# Side-chain swaps in a nanobody against a Uma2 family endonuclease

The starting design is a 122-residue nanobody, modelled against helices and neighboring strands of a Uma2 family endonuclease from a Planctomycetales bacterium.

Target sequence: MNQAAAVRRDAVLTAVDLAERLGPVPMSRIRHDPPAGLGAEADVAAIYECEGRLYELCDGVLVEKILSEFDARLANQVAERLEDFVTEESLGQVRREDGLFRFAPGLVRAPDVSFVDERRWAALSTDGPILNVTPDLAVEIISVGNTGEEMLRKLSDYMDGGTRMVWYIYPATKQVHVFTAPERLTTLNEPDTLDGGDVLPGFRLPLRELFALSP

Starting nanobody: QVQLQESGGGLVQAGGSLRLSCAASGTTFIIAQMGWYRQAPGKEREFVATIFWLGRTNYADSVKGRFTISRDNAKNTVYLQMNSLKPEDTAVYYCAVLLIDRDTRLYSEPYWGQGTQVTVSS

Co-folded model of the target and the binder:
């Protein structure tokens, strides 16, 4: 019996409500059972465990995380470089597209790649696929399936949750936007090097290497 | 393109108040955040305050508790209420806007206003 489902957070959201919150996301990315506005953390966990599909939860809306084959390979390259660096120095844990983080009650995000420092990871106590910790670094591969509204909500959620650095990676233009605060944006282009800043001192990833296999 | 119209600057005595306004108009976009920066003679432009799309604010330490930033989304306008003004607040105040292009999803470089002079006399 789902007792948490009896405690509704909001009413069912209209198409206008969804457009205002998410912009014109493809309808196929939005879960309609449960109806938008009535989604809960238990739904995220159940879908992940039973269907193997990855959904994020915000304001009762379940939105699927889907990467193209190319974008998934790009995310894996970033994750591999981070894992190599992090493991060598015993700095913490890198999670891939299967990293599900609770940022607040009813707010679950799944960055394409993430890093959690060792102290916070070691202190983690969790009971299921949703991690009760927020990442220190969140990485998102930006595609045509994302909207500006979605991106603004995610950045806000990451920063309010204590994420110290966010990377938005744009394969189409071979650019990276680095945020250390919502107002502190650095734009990197293909000749530049992505570095770990204060979060991963000494980490470097030349963008020419990252984008070398891009179409 | 985006056009920014600033107003509200002027001369005020120490301890006084001013309210700055900045209205953004232009092409179709999402305003990711709006903010105020200032530049005193001989100094670099410095951050004052920002307000994010969802209403979250951030302030420079030097103005916390004295300045309040707000936005009116219907008018695409940001406000800076400046109370308890000090002579060191004297500067040209610039409105800045960060946009997201709806087609590329790229954040823009900051769009800057022309600036408005604030002078606080002792």
């Amino acid at each position: 019996m789902n007792q948490a489902a009896a405690v509704r957070r909001d009413a069912v959201l209209t198409a206008v409500d969804l457009a205002e919150r998410l912009g014109p996301v493809p309808m196929s990315r939005i879960r309609h059972d449960p109806p938008a506005g009535l989604g809960a953390e238990a739904d995220v966990a159940a879908i992940y465990e039973c269907e193997g599909r990855l959904y994020e939860l915000c304001d009762g809306v379940l939105v699927e995380k889907i990467l193209s084959e190319f974008d998934a390979r790009l995310a894996n390259q970033v994750a591999e470089r981070l894992e190599d660096f992090v493991t060598e120095e015993s700095l913490g844990q890198v999670r891939r597209e299967d990293g599900l983080f609770r940022f607040a009650p009813g707010l679950v995000r799944a960055p394409d790649v993430s890093f959690v420092d060792e102290r916070r990871w070691a202190a983690l106590s969790t009971d299921g696929p949703i991690l009760n910790v927020t990442p220190d670094l969140a990485v998102e591969i930006i595609s045509v399936g994302n909207t500006g509204e979605e991106m603004l909500r995610k950045l806000s959620d990451y920063m309010d949750g204590g994420t110290r650095m966010v990377w938005y990676i744009y394969p189409a233009t071979k650019q990276v936007h680095v945020f250390t605060a919502p107002e502190r944006l650095t734009t990197l282009n293909e000749p530049d090097t992505l570095d770990g800043g204060d979060v991963l001192p000494g980490f470097r990833l030349p963008l020419r290497e990252l984008f070398a296999l891009s179409p | 393109q985006v056009q920014l119209q600033e107003s509200g600057g002027g001369l005020v005595q120490a301890g006084g108040s001013l309210r700055l306004s900045c209205a953004a108009s232009g092409t179709t976009f999402i305003i990711a955040q709006m903010g105020w920066y200032r530049q005193a003679p001989g100094k670099e432009r410095e951050f004052v305050a920002t307000i994010f799309w969802l209403g979250r604010t951030n302030y420079a330490d030097s103005v916390k508790g004295r300045f309040t930033i707000s936005r009116d989304n219907a008018k695409n306008t940001v406000y800076l209420q400046m109370n308890s003004l000090k002579p060191e607040d004297t500067a040209v105040y610039y409105c800045a806007v960060l946009l997201i292009d709806r087609d590329t999803r790229l954040y823009s470089e900051p769009y800057w206003g022309q600036g408005t002079q604030v002078t606080v006399s002792s």

Numbering runs sequentially along each chain, not by an antibody scheme. Binder Ile30, Ala32, Phe52, Trp53 and Ile100 gather around target Leu152, on a helix. In the CDR3 loop, binder Leu106 and Tyr107 lie against the strands, while Arg105 reaches a target loop. Binder Arg56 and Arg102 form salt bridges with target Asp160 and Glu149, respectively.

All structures and outcomes here are model predictions, untested by experiment. Every swap is in the binder, and each variant is compared with the parent sequence, the best design so far.

## Serine 108 to alanine

Problem: Ser108 only grazes target Leu185. Does its hydroxyl matter?

Solution: Predicted binding is weaker, so serine stays. Alanine makes no lasting target contact. The hydroxyl may support the loop's shape, but the contacts do not explain the loss.

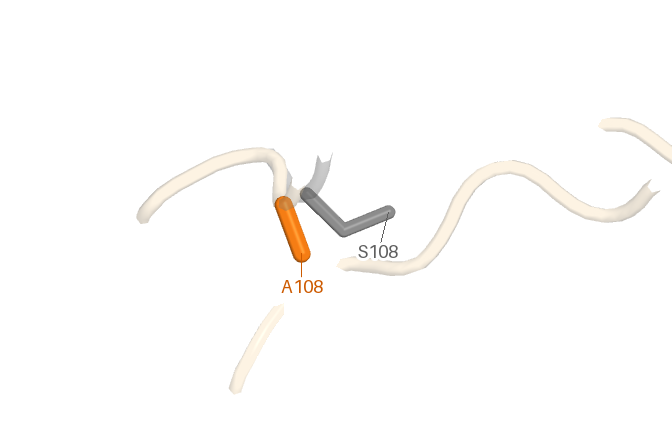
Serine 108 to alanine, with the old side chain gray and the new one orange; target residues, blue in close-ups, are too distant to appear here. The close-ups each come from a single predicted structure, whose polar contacts are dashed; only those that persist from model to model count as bonds in the text.

## Isoleucine 30 to serine, threonine 50 to alanine

Problem: Ile30 rests on target Gly148, Glu149 and Leu152, while Thr50 has no regular contact. What happens when both shrink?

Solution: The modelled interface deteriorates sharply, leaving no reliable placement, and both swaps are dropped. Lost hydrophobic cover at position 30 is a plausible cause, though neither swap is isolated.

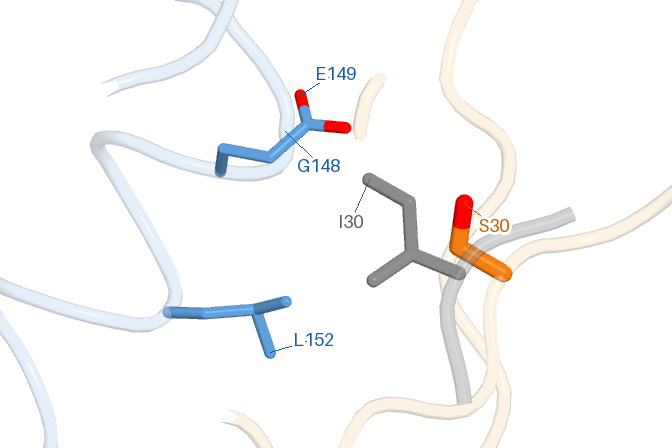
Isoleucine 30 to serine beside target Gly148, Glu149 and Leu152.

## Tryptophan 53 to phenylalanine

Problem: Trp53 lies against target Glu149 and Leu152. How does a smaller ring fare?

Solution: The swap is predicted to diminish binding and is not kept. The binder's position becomes uncertain, perhaps because this parent depends on the broader ring to cover the helix.

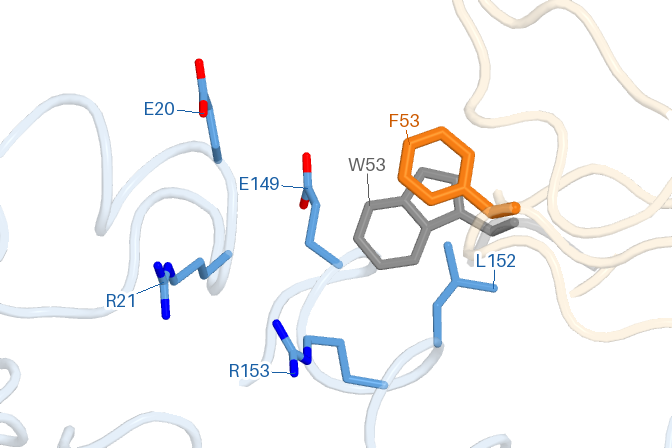
Tryptophan 53 to phenylalanine near target Glu149, Leu152 and Arg153.

## Isoleucine 30 to valine, alanine 32 to leucine

Problem: Both residues touch target Leu152, and Ile30 also meets Gly148 and Glu149. What follows from shrinking one and enlarging the other?

Solution: Predicted binding is much weaker, with no dependable pose, so the parent stands. Valine may leave a gap, or leucine may crowd the helix.

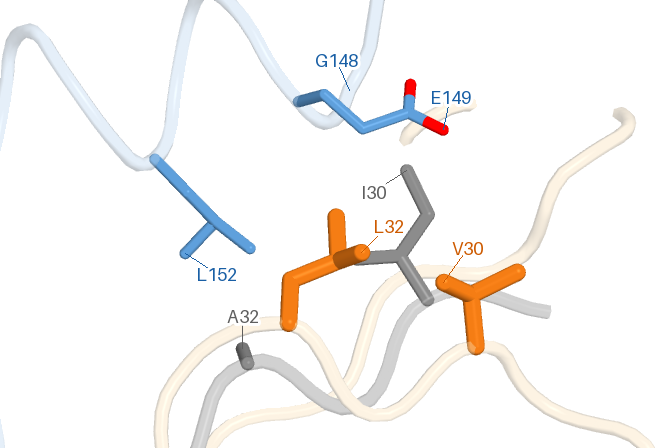
Isoleucine 30 to valine and alanine 32 to leucine by target Gly148, Glu149 and Leu152.

## Isoleucine 100 to valine

Problem: Ile100 sits on target Gly148 and Leu152. Does one carbon make a difference?

Solution: The modelled interface deteriorates and the pose becomes doubtful, so isoleucine stays. Glycine has no side chain, and filling the space above it probably takes isoleucine's reach.

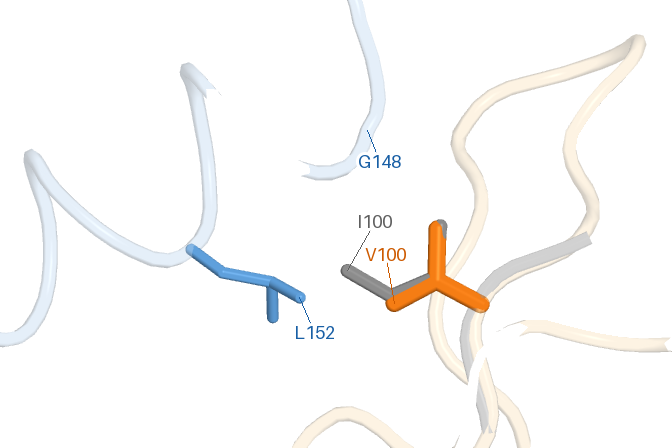
Isoleucine 100 to valine next to target Gly148 and Leu152.

## Leucine 106 to tyrosine

Problem: Leu106 nestles against target Tyr170, Gln175 and His177. What does an aromatic side chain do here?

Solution: It is predicted to diminish binding greatly and is discarded. No convincing pose emerges, suggesting that the long, flat side chain fits poorly.

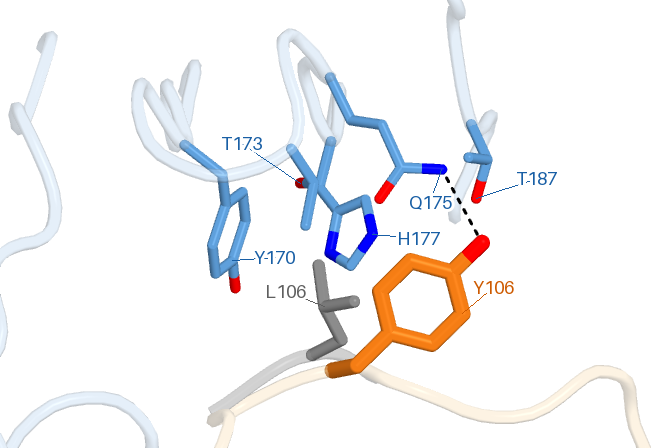
Leucine 106 to tyrosine among target Tyr170, Gln175 and His177.

## Tyrosine 107 to phenylalanine

Problem: Tyr107 contacts target Leu152, Tyr168, His177, Phe179 and Leu185. What is the effect of removing its hydroxyl?

Solution: Predicted binding is stronger, and this variant becomes the parent sequence. Phe107 keeps those contacts and adds a backbone hydrogen bond to target His177. This largely hydrophobic site probably prefers a ring with no polar group to bury.

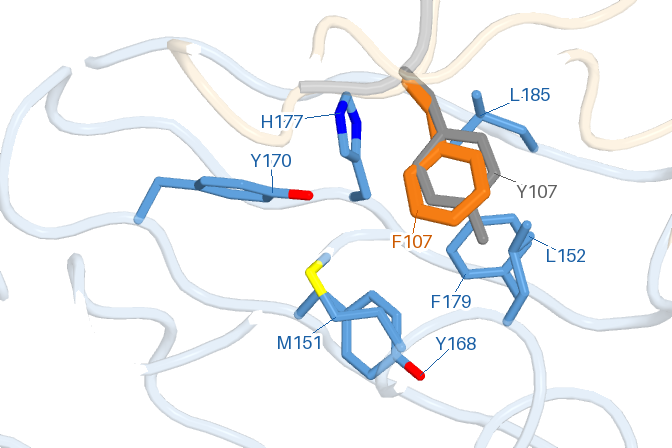
Tyrosine 107 to phenylalanine amid target Leu152, Tyr168, His177, Phe179 and Leu185.

## Leucine 98 to asparagine

Problem: Leu98 just brushes target Pro182. How does a neutral polar residue compare?

Solution: Predicted binding is essentially unchanged, and leucine is retained. Asparagine has no persistent target contact, so the original touch seems to contribute little.

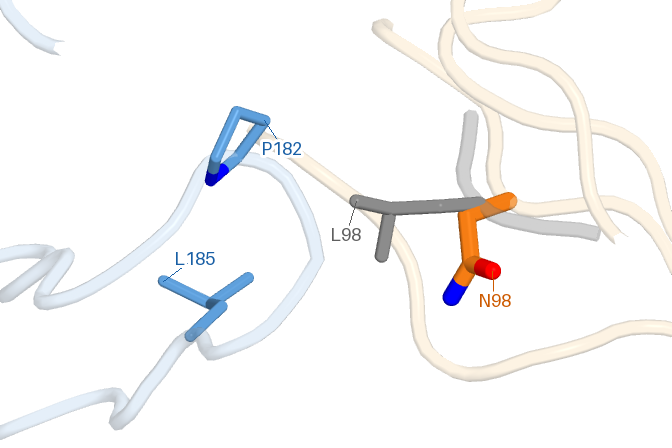
Leucine 98 to asparagine near target Pro182 and Leu185.

## Leucine 98 to aspartate

Problem: What if the same leucine, at the edge of target Pro182, gives way to an acid?

Solution: The modelled interface deteriorates severely, with no trustworthy pose, and the swap is rejected. Since similarly sized asparagine is tolerated, charge is the likely cause, perhaps through partial burial or repulsion from target Glu183.

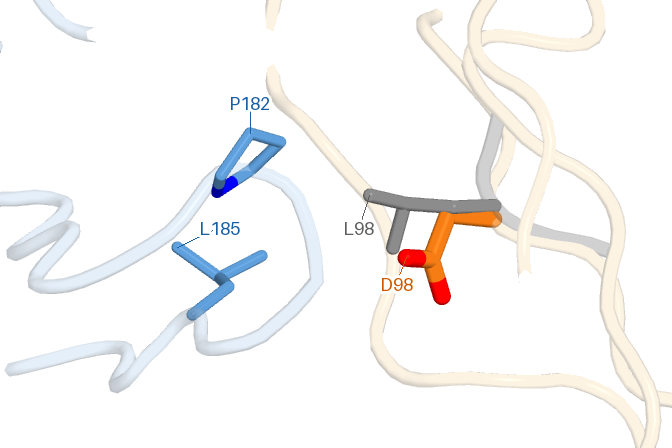
Leucine 98 to aspartate near target Pro182 and Leu185.

## Phenylalanine 52 to serine, leucine 54 to phenylalanine

Problem: Phe52 now touches target Leu152, Leu155, Ser156 and Pro182, and Leu54 meets Arg153. What does relocating the ring do?

Solution: Predicted binding is weaker, so the parent is unchanged. Phe54 reaches target Leu152 as well as Arg153, but Ser52 makes no stable contact and binder Arg56 leaves target Pro182. The lost packing may outweigh the gain.

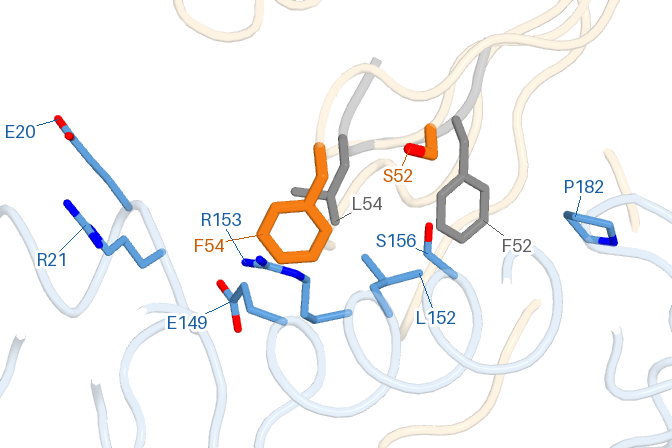
Phenylalanine 52 to serine and leucine 54 to phenylalanine around target Leu152, Arg153, Ser156 and Pro182.

## Alanine 32 to glutamine, leucine 106 to asparagine

Problem: Ala32 touches target Leu152, and Leu106 meets Tyr170, Gln175 and His177. How do amides fare at both sites?

Solution: The pair is predicted to diminish binding steeply and is set aside. The model cannot place the binder with confidence. Either swap could put a polar group where nonpolar packing is needed.

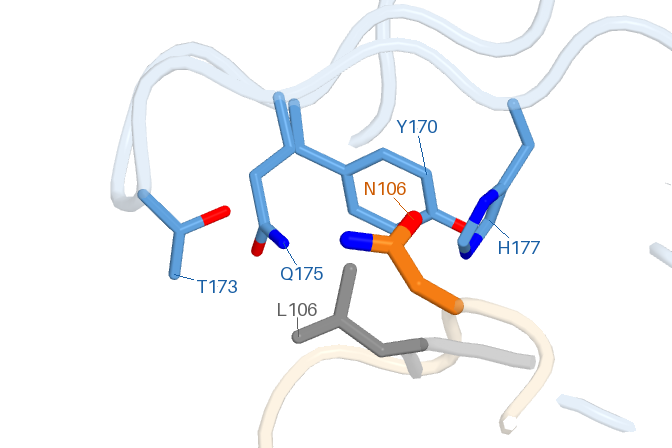
Leucine 106 to asparagine, overlaid on the parent's pose, by target Tyr170, Gln175 and His177.

## Alanine 32 to valine, phenylalanine 52 to tryptophan, leucine 106 to phenylalanine

Problem: Ala32 and Phe52 share target Leu152, while Leu106 lies on the strands. What does extra bulk at all three do?

Solution: The modelled interface deteriorates markedly, and none is kept. Val32 and Phe106 retain their predecessors' partners, but Trp52 holds only target Leu155 and Pro182. Binder Arg105 loses target Ile142, and binder Phe107 loses target Leu185, suggesting that the combined bulk displaces CDR3.

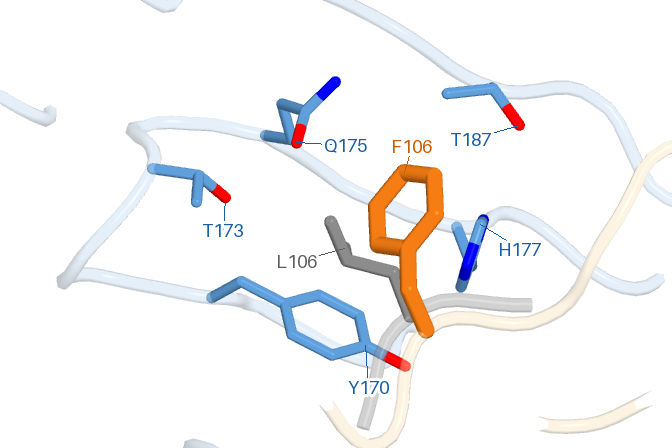
Leucine 106 to phenylalanine beside target Tyr170, Gln175 and His177.

## Leucine 106 to tyrosine, alongside Phe107

Problem: Leu106 still contacts target Tyr170, Gln175 and His177. How does tyrosine behave with phenylalanine as its neighbor?

Solution: Predicted binding is again far weaker and the pose unresolved, so leucine stays. The mismatch apparently belongs to site 106 itself.

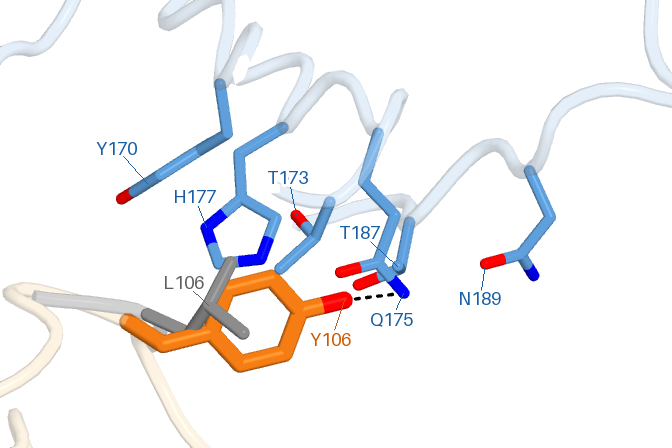
Leucine 106 to tyrosine near target Tyr170, Gln175, His177 and Thr187.

## Phenylalanine 29 to glycine, tryptophan 53 to phenylalanine

Problem: Phe29 has no consistent target contact, while Trp53 covers target Glu149 and Leu152. What happens when both get smaller?

Solution: The modelled interface improves, and both swaps enter the parent sequence. Gly29 stays clear of the target, and Phe53 keeps tryptophan's partners. The contacts do not explain the gain. The earlier Phe53 variant lacked both Gly29 and Phe107, so either might change how this ring settles.

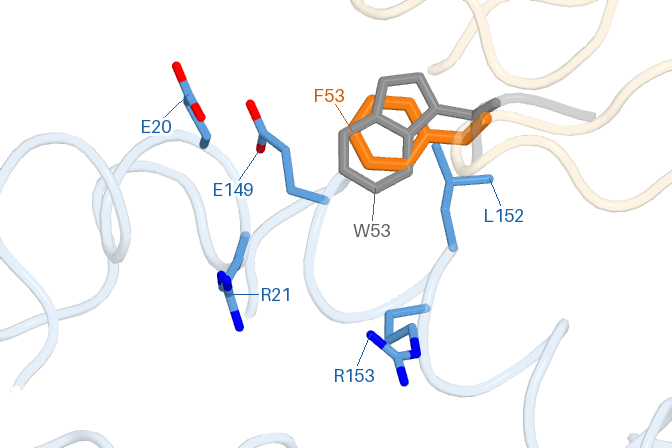
Tryptophan 53 to phenylalanine against target Glu149, Leu152 and Arg153.

## Phenylalanine 52 to serine

Problem: In this parent, Phe52 touches only target Pro182. What does serine alone do?

Solution: Predicted binding holds about level, and the parent is retained. Ser52 makes no lasting contact. Having already left the helix, the ring apparently has little to contribute.

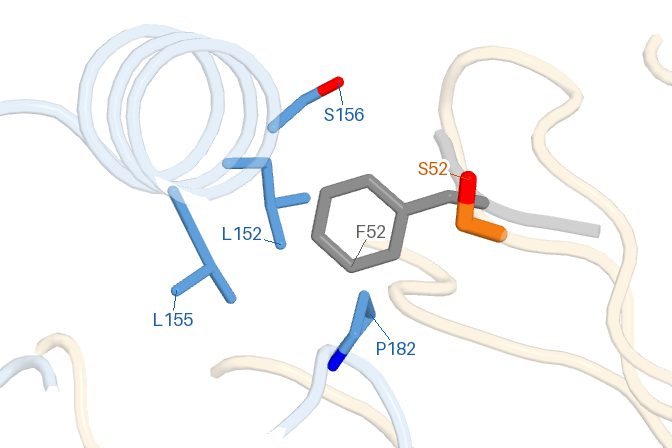
Phenylalanine 52 to serine near target Leu152, Leu155, Ser156 and Pro182.

## Phenylalanine 52 to lysine, leucine 106 to methionine

Problem: Phe52 meets target Pro182, and Leu106 meets Tyr170, Gln175 and His177. How do flexible side chains compare?

Solution: Predicted binding is far weaker, and both are dropped. Lys52 touches target Ser156, while Met106 keeps leucine's partners. Binder Tyr37 and Leu54 gain contacts with target Glu183 and Arg21, but binder Ile30, Arg56 and Arg105 lose packing on target Glu149, Asp160 and Ile142, respectively. Arg56 also approaches target Arg153, so repulsion may contribute.

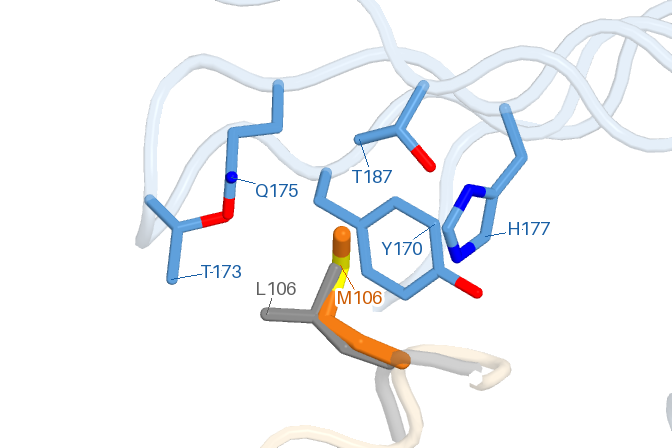
Leucine 106 to methionine beside target Tyr170, Gln175 and His177.

## Phenylalanine 52 to proline, leucine 54 to phenylalanine, asparagine 58 to serine

Problem: Phe52 touches target Pro182, Leu54 rests on Arg153, and Asn58 hydrogen-bonds to Glu183. What comes of changing all three in CDR2?

Solution: The combination is predicted to boost binding and is carried forward. Pro52 has no regular contact and Ser58 merely skims target Pro182, but Phe54 spans target Glu149, Leu152 and Arg153. Binder Arg56 gains a backbone hydrogen bond to target Asp160, and binder Ile100 reaches target Met151. Broader helix coverage may help, though no single swap can be credited.

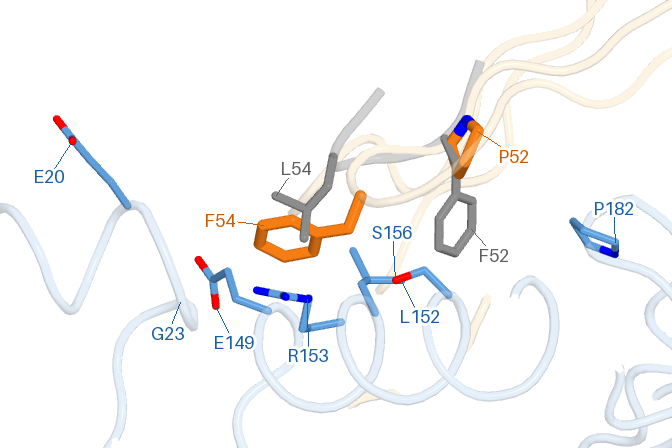
Phenylalanine 52 to proline and leucine 54 to phenylalanine around target Glu149, Leu152, Arg153 and Pro182.

## What this target wants from a binder

The best design carries Gly29, Pro52, Phe53, Phe54, Ser58 and Phe107. Its predicted binding is much stronger than the starting design's, and its interface is modelled with confidence.

Final nanobody: QVQLQESGGGLVQAGGSLRLSCAASGTTGIIAQMGWYRQAPGKEREFVATIPFFGRTSYADSVKGRFTISRDNAKNTVYLQMNSLKPEDTAVYYCAVLLIDRDTRLFSEPYWGQGTQVTVSS

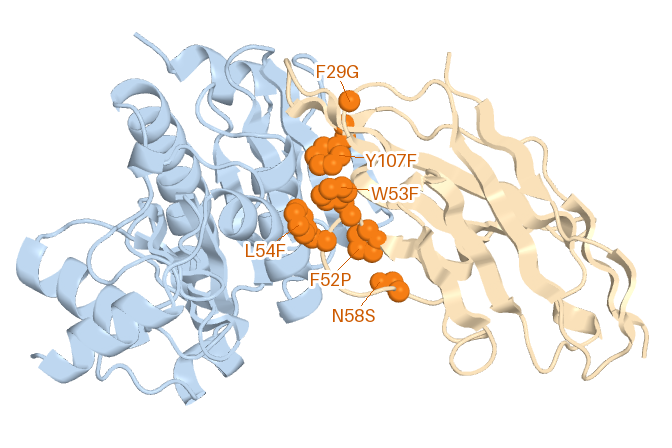
The final complex, with the target pale blue, the binder pale orange and side chains that differ from the start as orange spheres.

The predictions favor hydrophobic cover of the target helix around Gly148 and Leu152, supplied by binder Ile30, Ala32, Phe53, Phe54 and Ile100. Against the strands, they favor leucine at binder position 106 and phenylalanine at 107. Binder Arg56 and Arg102 pair with target Asp160 and Glu149, and binder Arg105 hydrogen-bonds to the backbone of target Ser143, Val144 and Asn146, although none of these arginines is swapped to test its importance.

In the binder, the predictions argue against tyrosine at 106, aspartate at 98, valine at 100 and alanine at 108. Shrinking Ile30, enlarging Ala32 and other replacements of Leu106 also look unfavorable, but only on evidence from combined swaps. Positions 52 to 54 appear to depend on their surroundings, so swaps there are best judged afresh in each parent.